Researcher: The target is a transposase IS200-like domain-containing protein: MANTYIQLYVHIVFSVKARHALIPKRHKTELHQYITGIITKRKQKVIQINSMPDHIHILIGMTPGIALSDLVQSIKIGSTRFINRQGWIAGKFQWQEGFGAFSYSRSQLNTVAAYIENQEEHHSRQTFHEEYLEFLKRFNIPYDAKYVFDLEAPLESPRR

The starting minibinder is: QTITVPVPFRFRNANGRELELNVRITLSVTRDPDGRPRRRNLVMTVEVDPSDISDDDLADIIPAAIFIFLFLDVPLSDDELVRFLERLARR

In silico complex, binder last:
């Protein structure tokens, strides 16, 4: 084969650092447009973008030869500066260090894009904790329920 | 310091067949003089093989993978995250 057929479709997720400086819902379209500009300047394609107050999803069609971590860093630096310059929030906006990366084939993109588009509906059906445990059980992921509850809070403890 | 953990992310598809996804979690930390960890980077990667996974299966897998990442990323302190991943690595 003389041609490269590598198509890189990456779904990126990263979170807001500390809950007191969330993404403002009224400004999220402007934020998404700004982030799209950062990605396009790097010659990558945004397939879908959406955010909740505490995290963001970006589905990107990537070309070979760009480091994913460098792209994510550009997004985080540029969007942090943008949000803080706009004065949308009280205090200083920051992203959490780190990101999730999920790779998909071209045939899977419509399903992933639909999930990203419908983020608010997905989060309204169950508590985060309930949905987390359900998925661990359904996918047979090893977990220690005691660890999970000890790290967040006891399920039920004497009230005072 | 870097902690890399393969996660045995198994699911049962609509036909009752158990499949395993290629999931890895990599945490990079530095440590304060007191020995306390400070997270520098948390990366979760999930690869999904289209030959094994229907669109309906994928619709279940995506939210599960995302919620697992968000649980590790947002509610856990750096120390809690290190302890959780170290425990997971021993299993």
């Amino acid at each position: 084969m003389a041609n490269t057929y590598i198509q890189l479709y990456v779904h990126i997720v990263f979170s807001v650092k500390a809950r007191h400086a969330l993404i403002p819902k009224r400004h999220k379209t402007e934020l998404h447009q700004y982030i799209t500009g950062i990605i396009t300047k790097r010659k990558q394609k945004v397939i879908q973008i959406n955010s909740m107050p505490d995290h963001i999803h970006i589905l990107i069609g990537m070309t070979p030869g760009i480091a994913l971590s460098d792209l994510v860093q550009s997004i985080k630096i540029g969007s942090t500066r943008f949000i803080n310059r706009q004065g949308w929030i009280a205090g200083k906006f920051q992203w959490q260090e780190g990101f999730g990366a999920f790779s998909y084939s071209r045939s899977q993109l419509n399903t992933v894009a639909a999930y990203i588009e419908n983020q608010e509906e997905h989060h309204s059906r169950q508590t985060f904790h309930e949905e987390y445990l359900e998925f661990l059980k359904r996918f047979n992921i090893p977990y220690d329920a005691k660890y999970v509850f000890d790290l967040e809070a006891p399920l039920e403890s004497p009230r005072r | 310091q870097t902690i890399t953990v393969p996660v045995p992310f198994r699911f049962r598809n609509a036909n009752g067949r158990e499949l395993e996804l290629n999931v890895r979690i990599t945490l990079s930390v530095t440590r304060d003089p007191d020995g306390r960890p400070r997270r520098r980077n948390l990366v979760m990667t999930v690869e999904v093989d289209p030959s094994d996974i229907s669109d309906d299966d994928l619709a279940d897998i995506i939210p599960a993978a995302i919620f697992i990442f968000l649980f590790l990323d947002v509610p856990l302190s750096d120390d809690e995250l290190v302890r959780f991943l170290e425990r997971l690595a021993r299993r």

Modeller: Every structure and outcome here comes from prediction, not from measurement.

Researcher: The first design combines binder mutations D60W and R83A. What happens?

Modeller: D60, on helix 1, forms a salt bridge with target R138, while R83, on helix 2, has no consistent target contact. The design ranks far lower and cannot be placed reliably, so the start remains the incumbent. Replacing a paired charge with a bulky ring may hurt, but neither mutation is tested alone.

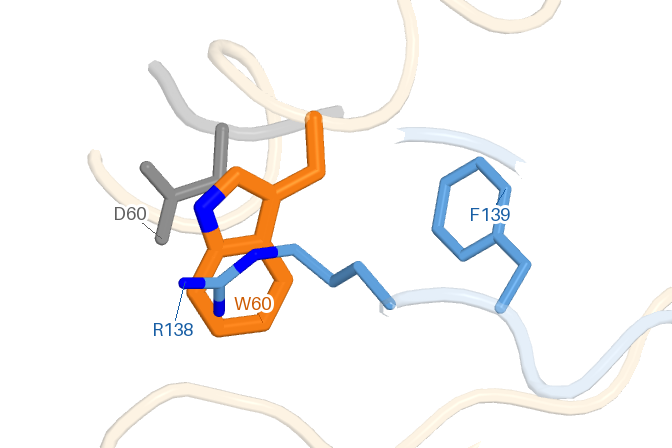
Binder D60W near target R138 and F139, with the old side chain gray, the new one orange and target residues blue. Dashes in these pictures mark polar contacts in a single prediction; only those that persist from model to model count as bonds in the text.

Researcher: What about D49S with D73S?

Modeller: D49, on strand 3, grazes target Q108, and D73, on helix 1, hydrogen-bonds to target S15. Computed binding goes up sharply, and both mutations carry forward. S49 has no regular partner, while S73 keeps the S15 bond and adds a backbone hydrogen bond with target Q96. Binder F69 and P75 also gain target F14 and F128, respectively. The added bond may help, though the credit belongs to the pair.

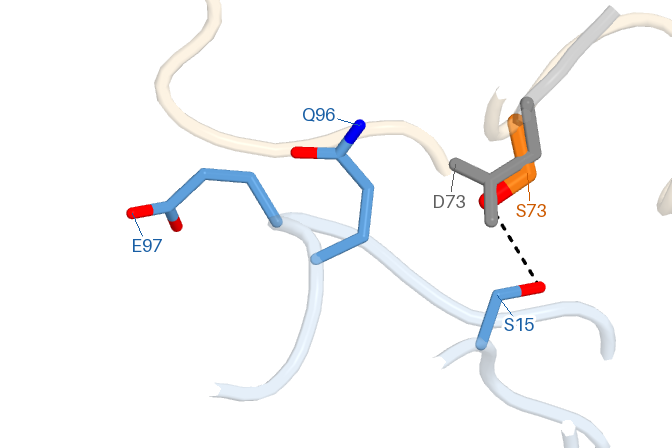
Binder D73S with target S15, Q96 and E97.

Researcher: How does F67M fare?

Modeller: F67, on helix 1, nestles among target F128, E131, Y132 and F135. The design is a much poorer predicted binder. Methionine keeps these partners except F135, suggesting that a flexible chain is a poor substitute for a flat ring in this aromatic patch.

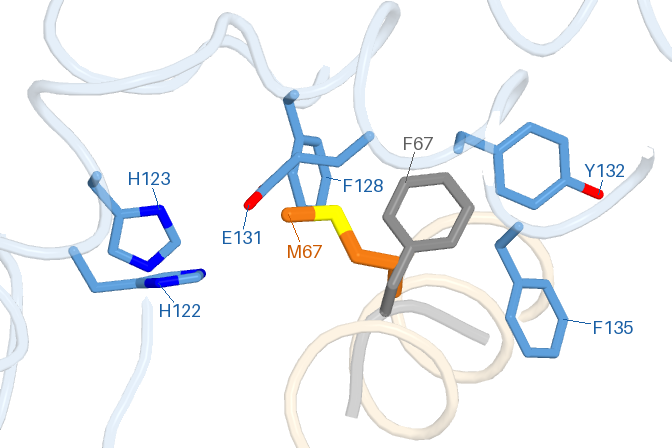
Binder F67M with target F128, E131, Y132 and F135.

Researcher: And L58F?

Modeller: L58, early in helix 1, rests against target Y104, Q108 and T111. This ranks far below the incumbent. Phenylalanine additionally reaches target V112, but binder I62 loses target Y104, and binder S73 loses its bond to S15. The larger ring may push the helix out of position.

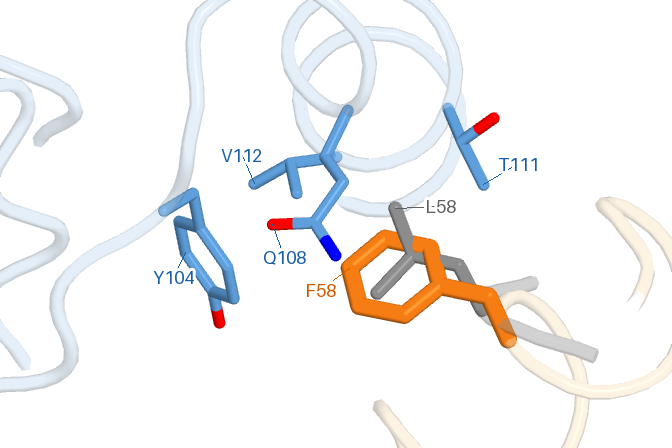
Binder L58F with target Y104, Q108, T111 and V112.

Researcher: What does F67A do?

Modeller: It removes the ring lying against target F128, E131, Y132 and F135, and the design is predicted to bind worse. Alanine reaches only E131, and binder F71 and P75 both lose F128. Lost aromatic packing is again the likely cause, though the contacts do not explain why methionine costs more.

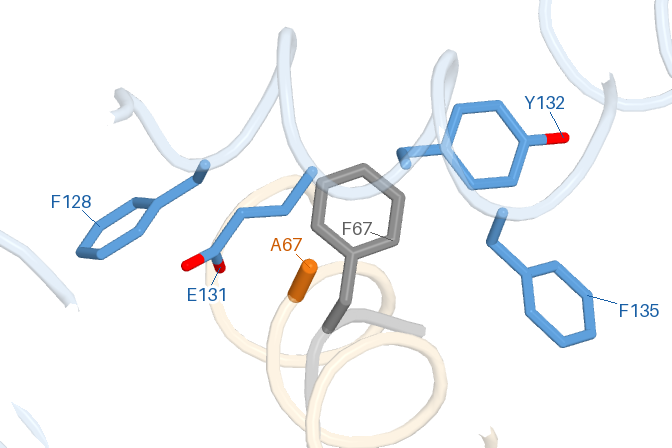
Binder F67A with target F128, E131, Y132 and F135.

Researcher: What about L70S, a turn along the helix?

Modeller: L70 leans on target H55. Computed binding drops steeply, and the binder's placement becomes uncertain. A small, polar serine probably cannot replace the nonpolar surface that leucine presents to the histidine ring.

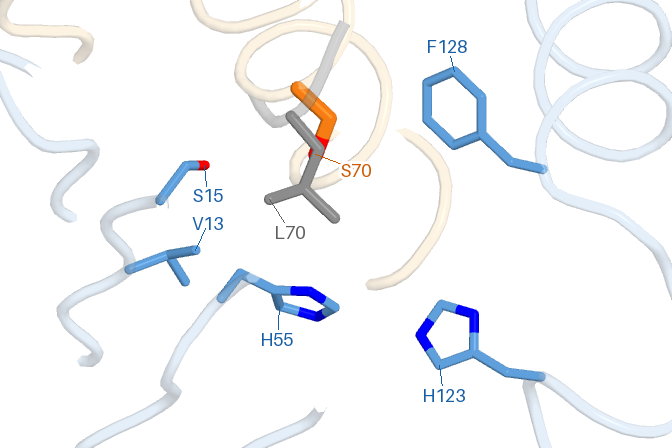
Binder L70S with target V13, S15, H55 and F128.

Researcher: And L21F, on strand 2?

Modeller: L21 touches target F139. The design ranks lower. Phenylalanine keeps that contact, while binder A64 gains target F135, binder I66 gains target V13, and binder P63 loses target H122. These mixed changes give no clear explanation.

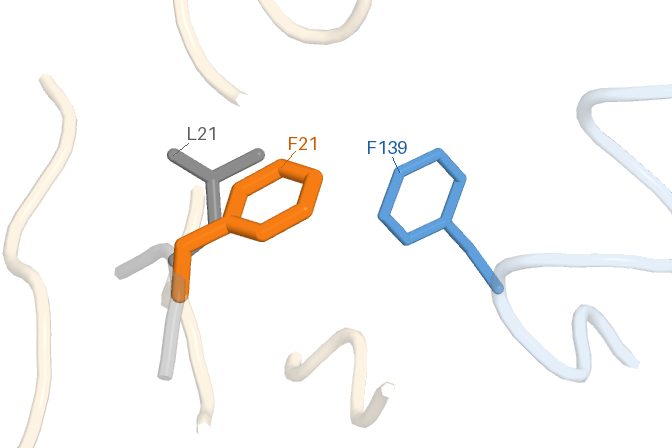
Binder L21F beside target F139.

Researcher: How about P75R?

Modeller: P75, at the end of helix 1, meets target F128. The design is a better predicted binder and becomes the incumbent. Arginine still meets F128 and adds no partner, so the contacts leave the gain unexplained. Releasing proline's backbone constraint might let the helix end settle more comfortably.

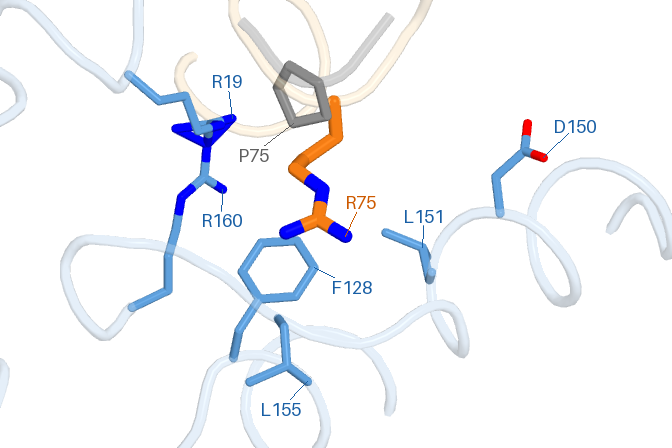
Binder P75R with target F128, D150, L151 and L155.

Researcher: What happens with F71V?

Modeller: F71, on helix 1, lies against target F128 and Y132. Computed binding is essentially unchanged, and the incumbent stays. Valine retains F128 but gives up Y132, suggesting that this ring matters less than the one at binder position 67.

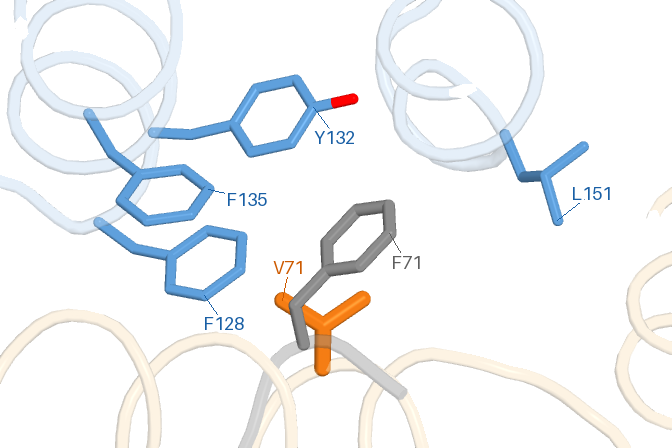
Binder F71V with target F128, Y132, F135 and L151.

Researcher: And F9L together with L58Y?

Modeller: F9, on strand 1, contacts target F139 and I141, and L58 sits against target Y104, Q108 and T111. The pair is predicted to bind much worse. L9 only brushes target F135 and I141. Y58 hydrogen-bonds to Q108 but leaves Y104 and T111. Binder strand 3 also loses hydrogen bonds to the backbone of target G98, F99 and A101. Crowding at position 58 would agree with L58F, but F9L may contribute.

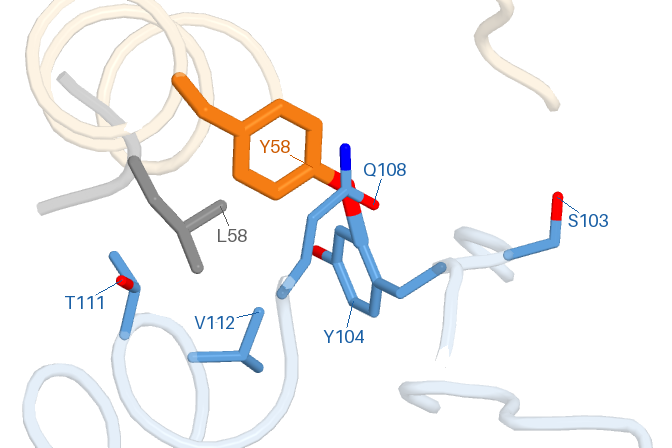
Binder L58Y with target Y104, Q108, T111 and V112.

Researcher: What does F71Y do?

Modeller: It adds a hydroxyl to the ring touching target F128 and Y132. The design ranks about level with the incumbent and is not kept. Tyrosine contacts target F128, V148 and F149, hydrogen-bonding to the backbone of the latter two. Those bonds may only repay the cost of taking the hydroxyl out of water.

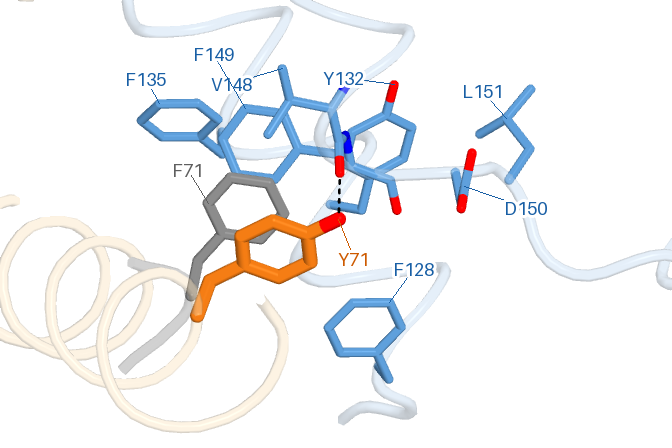
Binder F71Y with target F128, Y132, V148 and F149.

Researcher: How does P63L fare?

Modeller: P63, within helix 1, fits against target Y115 and H122. Computed binding goes down a long way. Leucine merely skims target Y115 and R138, and binder L58 loses target Y104. Proline's compact ring, or the shape it gives the helix, probably suits this surface.

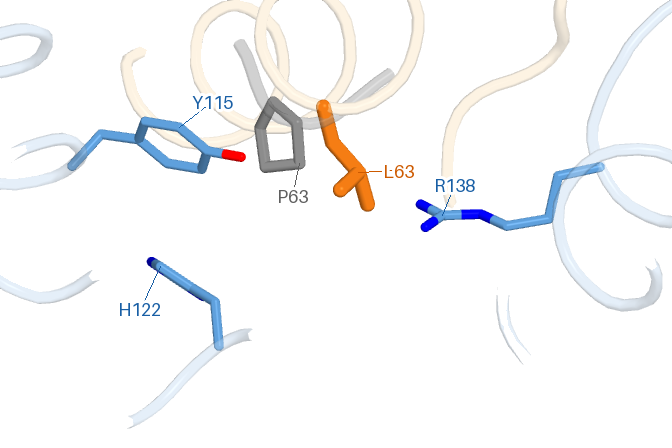
Binder P63L with target Y115, H122 and R138.

Researcher: What about D60H?

Modeller: In the incumbent, D60 makes a backbone hydrogen bond with target R138. The design ranks higher, so H60 carries forward. Histidine lies against R138 and the binder shifts: its F11 gains target F135 and I141, and its N13 gains target F139, although its F9, M44 and P63 give up contacts. The benefit may come from reseating strand 1 on this hydrophobic patch. Histidine might fit where tryptophan is too large, but R83A clouds that comparison.

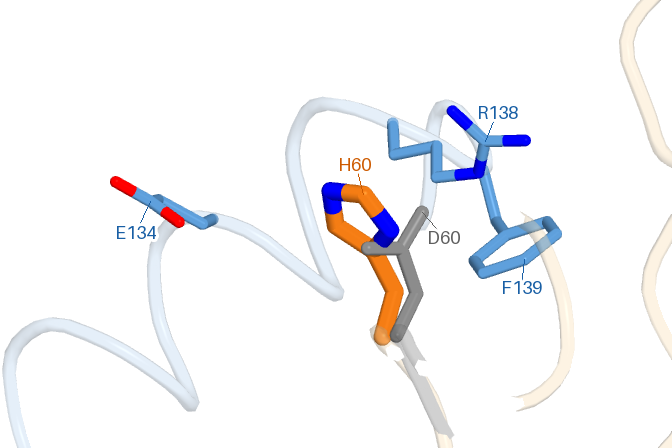
Binder D60H with target E134, R138 and F139, the old binder overlaid on the new pose.

Researcher: And D55P?

Modeller: D55, at the start of helix 1, lightly touches target S107 and T111. The design is predicted to bind about as well, and the incumbent stands. Proline just grazes T111. Binder S51 and I53 gain target S107 and Q108, respectively, while binder F9 loses target F135 and I141, so the changes may cancel.

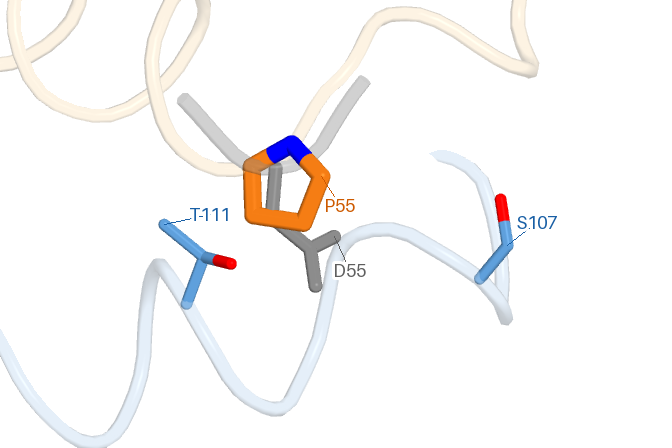
Binder D55P with target S107 and T111.

Researcher: What happens with R36H?

Modeller: R36, on strand 3, has no lasting contact with the target. The ranking hardly moves, and the mutation is not kept. Histidine finds no partner either, which probably explains the tolerance, although binder F84 loses target F149.

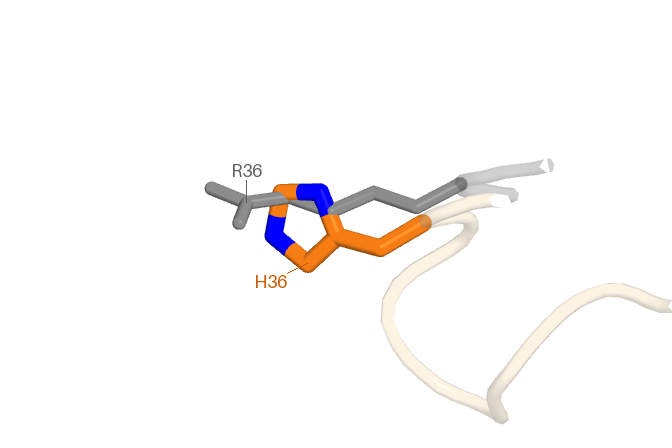
Binder R36H, with no target residue near enough to draw.

Researcher: Which design is best overall?

Modeller: The one carrying D49S, D60H, D73S and P75R, a far better predicted binder than the start, with a confidently modelled interface. Its sequence is: QTITVPVPFRFRNANGRELELNVRITLSVTRDPDGRPRRRNLVMTVEVSPSDISDDDLAHIIPAAIFIFLFLSVRLSDDELVRFLERLARR

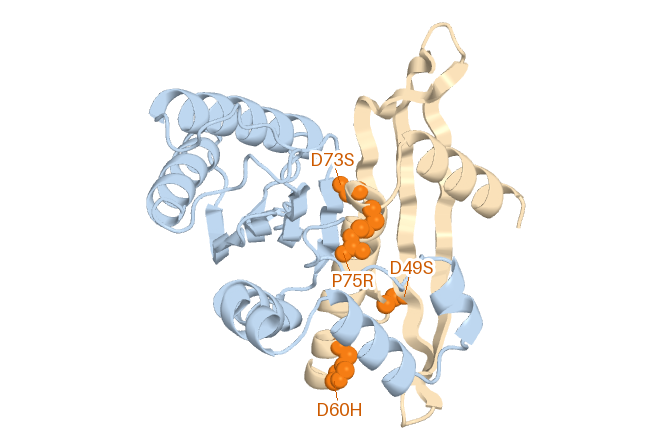
The final complex, with the target pale blue, the binder pale orange and side chains that differ from the start as orange spheres.

Researcher: What does this target want from a binder?

Modeller: The predictions favor a paired strand beside a closely fitting, mostly hydrophobic helix. Binder L42, M44 and V46 make backbone hydrogen bonds along target F99, A101 and S103. On the helix, binder I62, I66 and F69 cover a surface including target V13, F99, F102, Y104 and Y115, while binder F9 and F11 cover the patch of target F135, F139 and I141. These roles are read from the modelled structure.

Single mutations argue for leucine at binder position 58 against target Y104, compact proline at 63 against target Y115, an aromatic ring at 67 against target F128 and Y132, and nonpolar leucine at 70 against target H55. The predictions also favor histidine at 60 beside target R138, serines at 49 and 73 taken together, and arginine at 75, which in the final complex hydrogen-bonds to the backbone of target L155. Binder positions 36, 55 and 71 tolerate the substitutions tried.

The changes to avoid, as predicted, are aromatic bulk at 58 or 21, loss of the ring at 67, serine at 70 and leucine at 63. Extra contacts alone are no assurance of better computed binding, so each mutation is best judged by how the whole interface settles around it.